The target is a chromo domain-containing protein from Gemmatimonadota.

Target sequence: MKDATLGGYIREHERPPAFEGRDGDSYTVEIITELSDEGTWCAYLFFLRWEGDEPIGHVESEYLVEAATEAAVRAEVGKLTLHEVRRVLDGLVSG

Starting nanobody binder, numbered sequentially along the chain: QVQLVESGGGLVQPGRSLRLSCAASGYTGGFPLMAWYRQAPGKQRELVASITKGGITYYADSVKGRFTISRDNGKNTVYLQMNSLKPEDTAVYYCNVNLGDYWGQGTQVTVSS

Co-folded model of the target and the binder:
């Protein structure tokens, strides 16, 4: 029962959670992992902005986690609660 | 540099099928969103379908039930299976990543009897 975390939500529902940002628009979030130039893995949040069923934009967080493996960074970002994910989104779309 | 190479277009009769492919390369940040757009002469480029890395899809109403978008995350390649083609589907088809500004040459699809 992990509805409270990003990783738990994705595992339970097999789809990304959706949020209404403070700007009034609908967003979905995915965890993106990348291999850095230094040979470590980094992860950040990628938010798609939707109008109805059409993606119309996106915003990204800074790298949130760095670790030796892709699985480790994905798991660590997945521990964010949905409330924390929403706060990240609101910080990115604040006017 | 991001490179987008579209292929699979052609001239076909109405009712027939085509499968488009687009290979994306040159971006170290990954491709969380891949999409197909099309542009007919004298019209604005329009979104046809999109698919996220997690498999979430969107389709324009005009193609729902006829087109299927898919992707191979290991190859950073997006596909568009186009069934029951109509003359209205005639356009240059472009792939796109992350709703970005990079556009390749596209691939021409012409549906005509």
């Amino acid at each position: 029962m992990k509805d409270a975390t990003l990783g738990g939500y994705i595992r339970e529902h097999e789809r990304p959670p959706a949020f209404e940002g403070r700007d009034g628009d609908s967003y979905t979030v995915e965890i993106i992992t990348e291999l850095s130039d230094e040979g470590t893995w980094c992860a950040y949040l990628f938010f798609l902005r939707w109008e109805g069923d059409e993606p119309i934009g996106h915003v990204e967080s800074e790298y949130l986690v760095e670790a030796a493996t892709e699985a480790a960074v994905r798991a660590e970002v997945g521990k964010l609660t949905l409330h924390e994910v929403r706060r990240v989104l609101d910080g990115l779309v604040s006017g | 540099q991001v490179q987008l190479v579209e292929s699979g277009g052609g001239l076909v009769q109405p009712g027939r099928s085509l499968r488009l492919s687009c290979a994306a390369s040159g971006y170290t940040g990954g491709f969380p969103l891949m999409a197909w757009y099309r542009q007919a002469p004298g019209k604005q480029r329009e979104l046809v379908a999109s698919i996220t890395k997690g498999g979430i899809t969107y389709y324009a109403d005009s193609v729902k039930g006829r087109f299927t978008i898919s992707r191979d995350n290991g190859k950073n390649t997006v596909y568009l299976q186009m069934n029951s083609l109509k003359p209205e589907d005639t356009a240059v088809y472009y792939c796109n990543v992350n709703l970005g500004d990079y556009w390749g040459q596209g691939t021409q699809v012409t549906v005509s009897s």

All structures and binding effects here come from computation, not measurement.

Problem: Classify the Tyr58His + Asn98Val mutant as predicted to enhance affinity, reduce it, or be neutral.

Solution: Affinity-reducing, by prediction. In the starting binder, Tyr58 of CDR2 lies against the target's Asp53, Glu54 and Pro55, while Asn98 of CDR3 forms a backbone hydrogen bond with target His58. The mutant has no reliable modelled placement. Histidine covers less surface than tyrosine and valine branches close to the backbone, so either could disturb the fit. The starting design remains the running best.

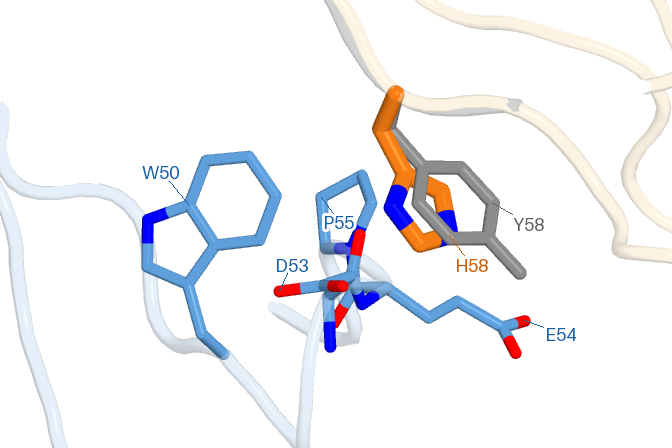
Tyr58His laid onto the earlier pose near target Trp50, Asp53, Glu54 and Pro55, with the old side chain gray, the new one orange and target residues blue. Each close-up shows one of several predicted models, with close polar atoms joined by dashes; a bond that most other predictions lack is treated as absent in the text.

Problem: Relative to the running best, would Gly29Ile be expected to raise or lower binding?

Solution: Lower it, most likely. The binder's Gly29, in CDR1, only grazes target Glu34 and Tyr44, and with isoleucine there the complex cannot be modelled with confidence. The loop may need glycine's flexibility, or may lack room for a branched side chain. Gly29 stays.

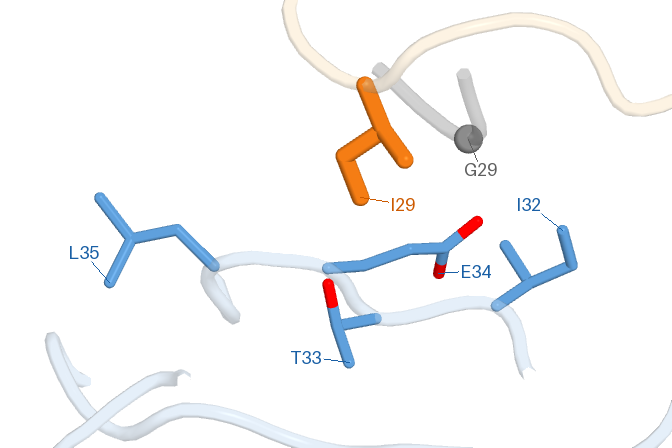
Gly29Ile laid onto the earlier pose beside target Ile32, Thr33, Glu34 and Leu35.

Problem: Characterise the predicted binding outcome of Pro32Val.

Solution: Improved binding is predicted. Pro32 in the binder's CDR1 rests on target Ile32 and Phe46. Valine keeps both and also reaches Glu30 and Leu48, suggesting that a small branched hydrocarbon fits this largely nonpolar strand surface better. Elsewhere, binder Gly29 gains a backbone hydrogen bond to target Glu34, and binder Asn98 meets target Phe46. The binder's Thr52 gains contact with target Trp50 but loses its hydrogen bond to Glu30. This mutant becomes the running best.

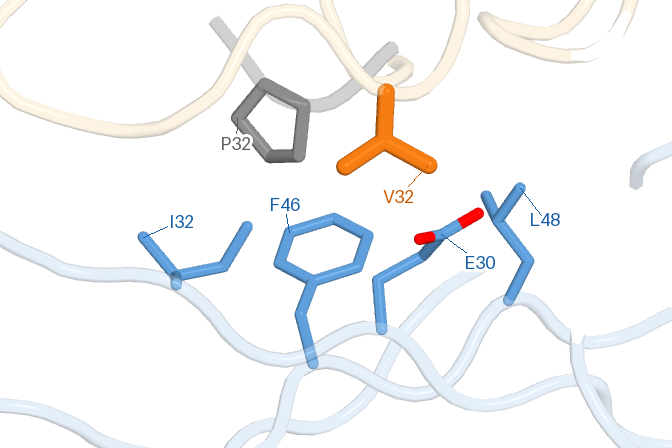
Pro32Val among target Glu30, Ile32, Phe46 and Leu48.

Problem: If we introduce Val32Phe + Ser50Val + Tyr58Arg, should we expect the binder to improve?

Solution: No, expect a decline. Before the change, binder Val32 sits against target Glu30, Ile32, Phe46 and Leu48. In CDR2, Ser50 just brushes target Pro55, and Tyr58 covers target Asp53 through Pro55. No dependable pose emerges afterwards. Phenylalanine may be too large for valine's space, although the other two mutations could also be responsible. None is kept.

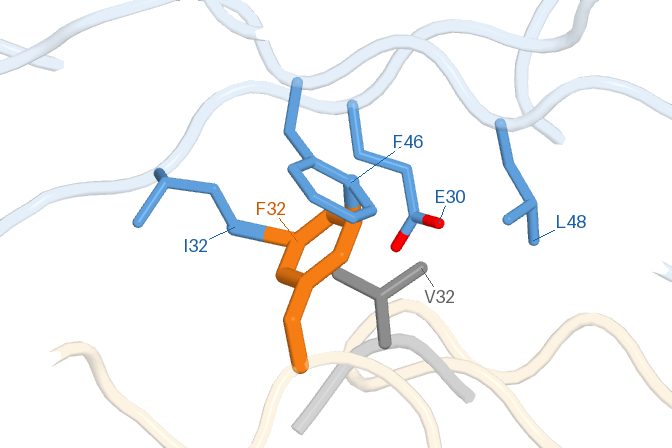
Val32Phe with target Glu30, Ile32, Phe46 and Leu48.

Problem: Is the Leu33Ile + Leu99Ile mutant predicted to outperform the running best at binding?

Solution: No, it is predicted to underperform by a wide margin. The binder's Leu33, in CDR1, contacts target Leu48 and Pro55, and its Leu99, in CDR3, lies along target Pro55, Ile56 and Gly57. The mutant's placement is uncertain. Both mutations preserve size and hydrophobicity while moving the branch toward the backbone, so shape probably matters at one site at least. Both leucines stay.

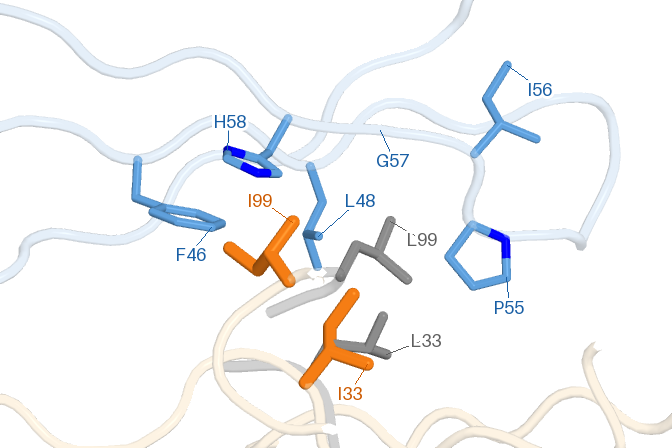
Leu99Ile and Leu33Ile laid onto the earlier pose near target Phe46, Leu48 and Pro55 through His58.

Problem: How would you classify the predicted effect of Val32Arg + Asn98Trp on affinity?

Solution: Strongly affinity-reducing, as modelled. Binder Val32 occupies the patch around target Ile32, Phe46 and Leu48, while binder Asn98 touches Phe46 and hydrogen-bonds through the backbone to target His58. The mutant finds no convincing pose. Arginine brings a long, charged chain to a mostly nonpolar site, and tryptophan adds considerable bulk, so crowding is plausible at either position. The running best stands.

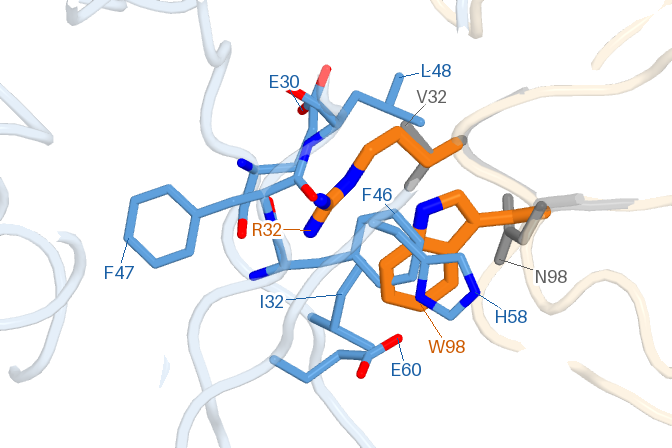
Val32Arg and Asn98Trp laid onto the earlier pose near target Glu30, Ile32, Phe46, Leu48 and His58.

Problem: Would Lys53Val + Ile56Leu + Tyr58Lys be expected to raise or lower binding relative to the running best?

Solution: Raise it, most likely. All three lie in CDR2. The binder's Lys53 and Ile56 have no consistent contacts in the running best, whereas Val53 leans on target Glu30 and Leu56 reaches target Pro16 and Thr28. Lys58 gives up tyrosine's contacts with target Glu54 and Pro55, but lies against Trp50 and forms a salt bridge with Asp53. Lysine suits this spot, offering a hydrocarbon stem to the ring and a positive tip to the acid.

Binder Thr52 and the Gly54 backbone also regain hydrogen bonds to target Glu30. Lost are the bond from binder Gly29 to target Glu34 and the contacts of binder Val32 and Thr52 with target Leu48 and Trp50, respectively. No single mutation can take the credit, and all three are carried forward.

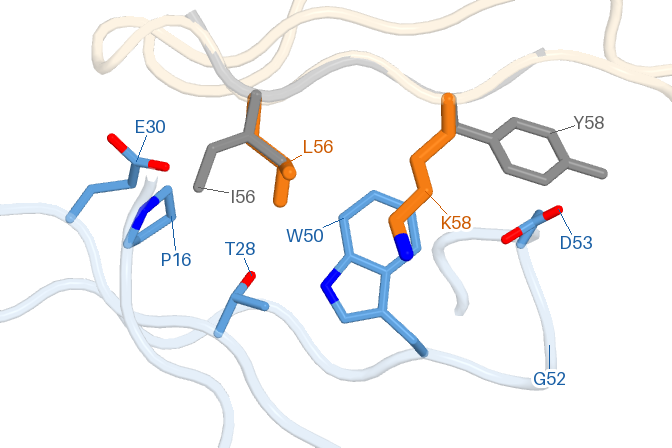
Tyr58Lys and Ile56Leu, with the old binder laid onto the new pose, near target Pro16, Thr28, Trp50 and Asp53.

Problem: What binding outcome is predicted for Thr52Leu + Val53Ile?

Solution: Greatly impaired binding is predicted. Binder Thr52 hydrogen-bonds to target Glu30 and nestles against Glu30 and Leu48, with binder Val53 also touching Glu30. The mutant cannot be placed reliably. Leucine has no hydroxyl to offer the carboxylate, and both replacements are larger, which may spoil a close polar fit. Neither is kept.

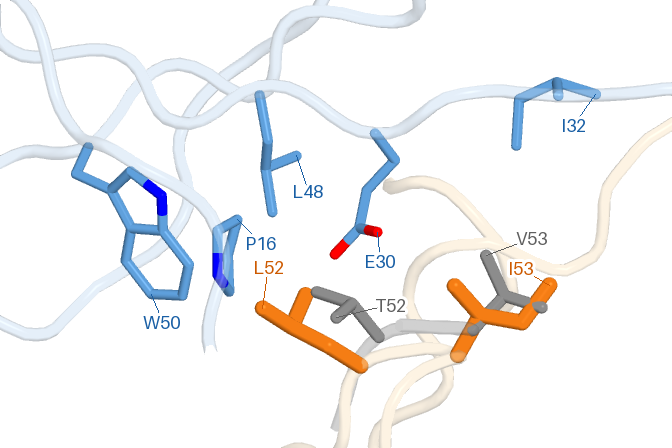
Thr52Leu and Val53Ile near target Pro16, Glu30, Ile32, Leu48 and Trp50.

Problem: Should we expect an improvement from Leu33Val + Leu56Met + Leu99Pro?

Solution: No, expect a steep decline. The binder's Leu33 contacts target Leu48 and Pro55, its Leu56 contacts Pro16 and Thr28, and its Leu99 follows Pro55 through Gly57. The mutant's pose is unresolved. Valine shortens the reach, methionine adds flexibility, and proline removes a backbone NH beside Asn98 and its hydrogen bond. Any of these might contribute, and all three leucines remain.

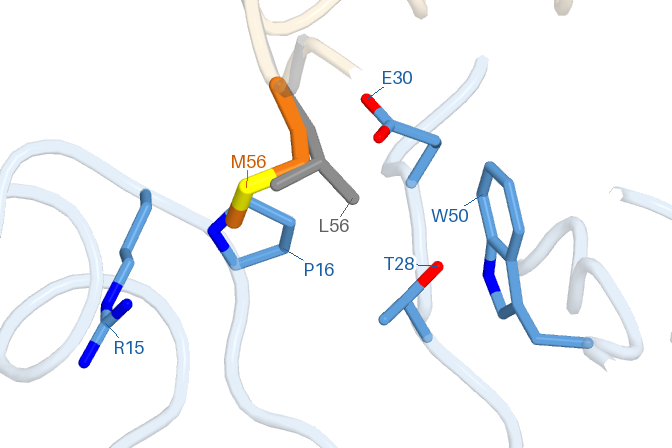
Leu56Met laid onto the earlier pose near target Arg15, Pro16, Thr28, Glu30 and Trp50.

Problem: In the predictions, does Gly29Leu + Thr52Tyr + Leu99Arg outperform the running best?

Solution: No, its predicted binding is far poorer. Binder Gly29 skims target Glu34, binder Thr52 bonds to Glu30, and binder Leu99 covers Pro55 through Gly57. No trustworthy complex results from replacing them. The mutant adds bulk where isoleucine already fared badly, puts a large ring in threonine's small space, and brings charge to a nonpolar contact. These possible causes cannot be separated, and the running best is unchanged.

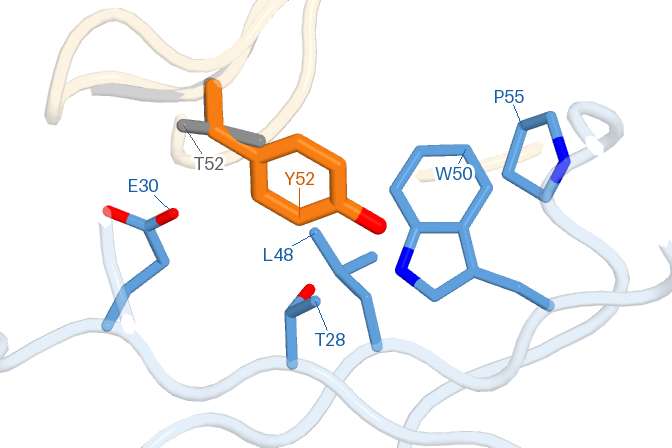
Thr52Tyr laid onto the earlier pose near target Thr28, Glu30, Leu48, Trp50 and Pro55.

Problem: Classify Thr52His + Val53Ala by its predicted effect on affinity.

Solution: Sharply affinity-reducing, by prediction. Both original binder residues touch target Glu30, with Thr52 supplying a hydrogen bond, and the mutant has no well-defined pose. Histidine can donate a hydrogen bond, but its ring may not match threonine's geometry, while alanine offers less packing surface than valine. Both mutations are dropped.

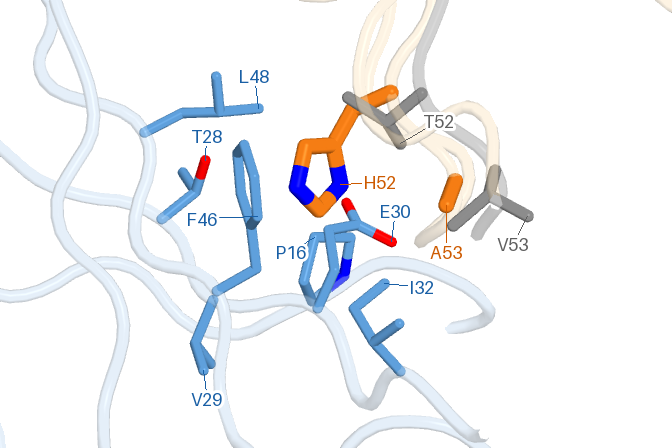
Thr52His and Val53Ala laid onto the earlier pose near target Thr28, Glu30, Ile32, Phe46 and Leu48.

Problem: Relative to the running best, is Ser50Thr + Leu99Ile expected to raise or lower binding?

Solution: Raise it, most likely. Binder Ser50 makes only glancing contact with target Trp50, whereas threonine, with its extra methyl group, settles against target Pro55. Ile99 retains leucine's contacts with target Pro55, Ile56 and Gly57. Binder Asp61 also no longer lies close to the like-charged target Asp53, which may ease repulsion. Individual contributions are unknown, but isoleucine is tolerated at binder position 99 here, casting suspicion on Leu33Ile in the earlier pairing. Both mutations join the running best.

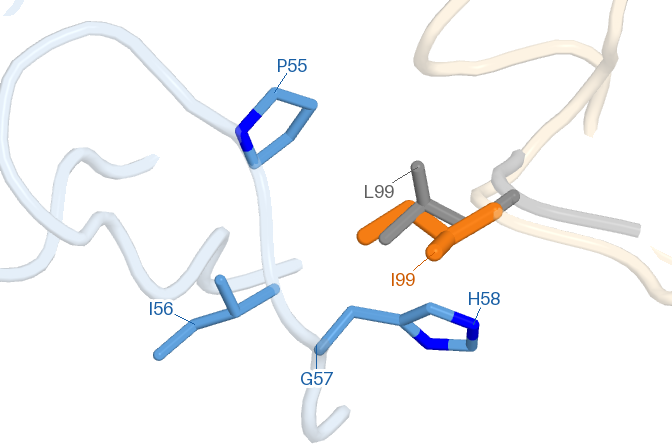
Leu99Ile along target Pro55, Ile56, Gly57 and His58.

Problem: Characterise the expected binding outcome of Gly30Phe + Val53Phe + Leu56Phe.

Solution: Severely impaired binding is expected. In CDR1, binder Gly30 has no stable contact, and phenylalanine reaches target Ile32 and Glu34. Binder position 53 trades target Glu30 for Ile32, while position 56 keeps Pro16 and trades Thr28 for Arg15. Binder Lys58 also stops packing against target Asp53. The three rings find partners, but perhaps at the cost of the close CDR2 fit. None is retained.

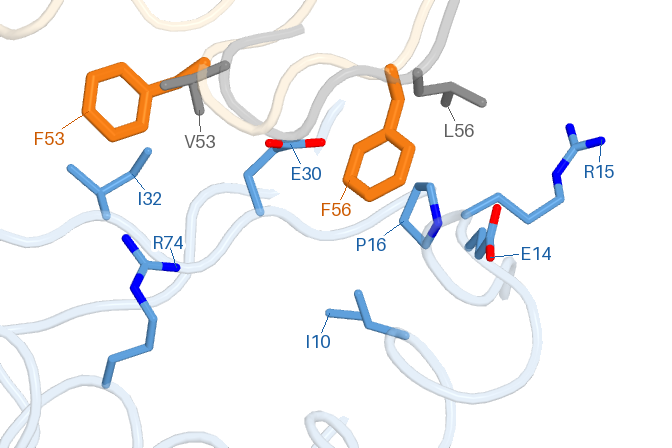
Leu56Phe and Val53Phe near target Arg15, Pro16, Glu30 and Ile32.

Problem: If we introduce Leu33Ile + Lys58Gln, should we expect better binding?

Solution: No, expect a large decline. Binder Ile33 keeps leucine's contacts with target Leu48 and Pro55 and adds Trp50. Binder Gln58 still touches target Trp50 and Asp53 but, being neutral, loses the salt bridge. Packing also disappears between binder Thr52 and target Glu30, and between binder Leu56 and target Thr28. The missing charge is a plausible cause, though Leu33Ile has now appeared in two poor mutants. Leu33 and Lys58 stay.

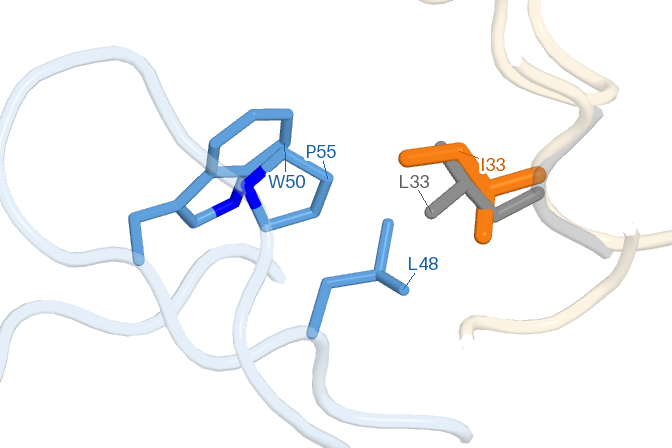
Leu33Ile beside target Leu48, Trp50 and Pro55.

Problem: Is Gly30Asp + Phe31Ile predicted to outperform the running best?

Solution: Yes, it outperforms in the prediction. Where binder Gly30 has no lasting contact, aspartate lies against target Ile32 and Glu34 and hydrogen-bonds to Tyr44. A carboxylate is a good acceptor for a tyrosine hydroxyl, which may outweigh the nearby negative charge of Glu34. Binder position 31 has no consistent target contact before or after, but could affect the shape of CDR1, so the credit cannot be divided. Both mutations are carried forward.

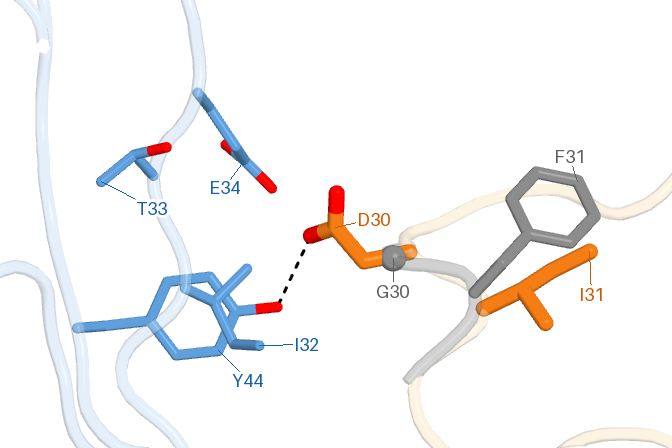
Gly30Asp and Phe31Ile near target Ile32, Thr33, Glu34 and Tyr44.

Problem: Is Leu33Met predicted to be affinity-enhancing, affinity-reducing, or neutral?

Solution: Affinity-reducing, as computed. Methionine touches target Leu48 and Pro55 just as the binder's leucine does, so the contacts do not explain the decline. Together with the isoleucine and valine mutants, this suggests a preference for leucine's particular shape. Leu33 is kept.

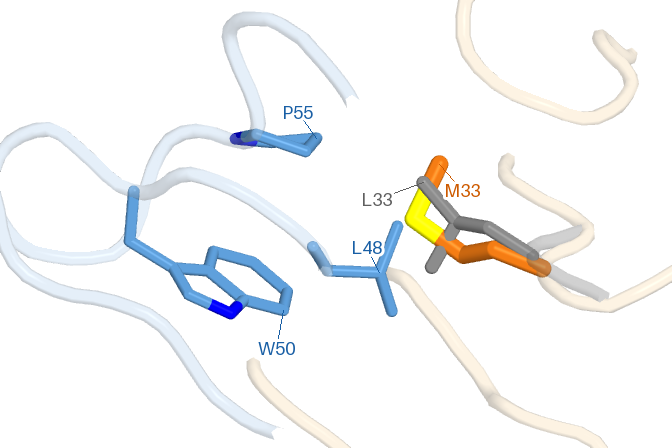
Leu33Met beside target Leu48, Trp50 and Pro55.

Problem: Would Thr52Tyr + Tyr59Ser be expected to raise or lower binding?

Solution: Lower it greatly, most likely. Binder Thr52 hydrogen-bonds to target Glu30 and touches Leu48, while binder Tyr59, also in CDR2, only brushes target Asp53. The mutant yields no credible pose. Every larger residue tried at binder position 52 accompanies a large predicted loss, suggesting limited room, although none is tested alone. The running best stands.

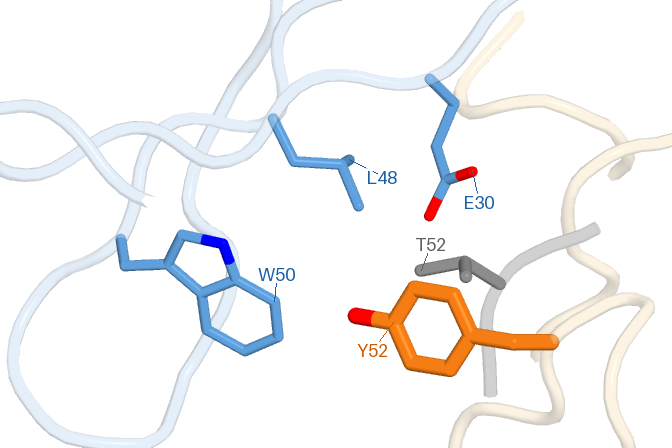
Thr52Tyr near target Glu30, Leu48 and Trp50.

The best design overall carries Gly30Asp + Phe31Ile + Pro32Val + Ser50Thr + Lys53Val + Ile56Leu + Tyr58Lys + Leu99Ile. It has a confidently modelled interface and is predicted to bind far better than the starting design.

Final sequence: QVQLVESGGGLVQPGRSLRLSCAASGYTGDIVLMAWYRQAPGKQRELVATITVGGLTKYADSVKGRFTISRDNGKNTVYLQMNSLKPEDTAVYYCNVNIGDYWGQGTQVTVSS

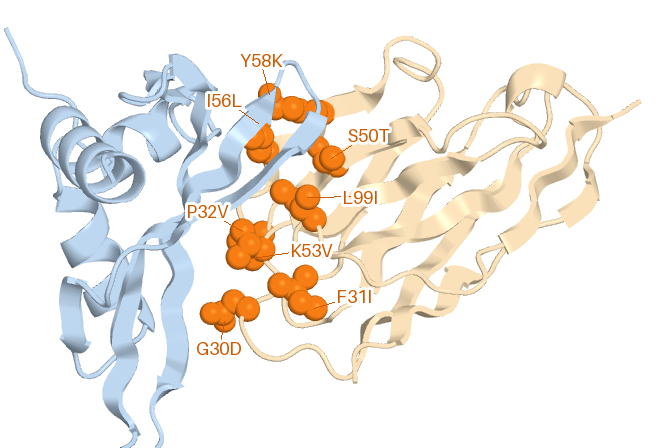
The whole final complex, with the target pale blue, the binder pale orange and side chains that differ from the start as orange spheres.

For this target, the predictions favor modestly sized nonpolar side chains over its exposed strands. Binder Val32 covers target Ile32 and Phe46, and Leu33 covers Leu48 and Pro55. The binder's framework Leu47, along with Thr50 and Ile99, also gathers around target Pro55, while binder Leu56 reaches target Pro16 and Thr28.

Around this packing, they favor well-placed polar partners. Target Glu30 takes hydrogen bonds from binder Thr52 and the Gly54 backbone, with Val53 alongside. Target Asp53 pairs with binder Lys58, target Tyr44 with binder Asp30, and target His58 with binder Asn98 through a backbone hydrogen bond.

The predictions argue against replacing the binder's Gly29 or Leu33, each supported by a single mutation. With less certainty, since the mutations come in groups, they also disfavor bulky residues at binder positions 32 and 52, several added aromatic rings at once, and removing the charge of Lys58.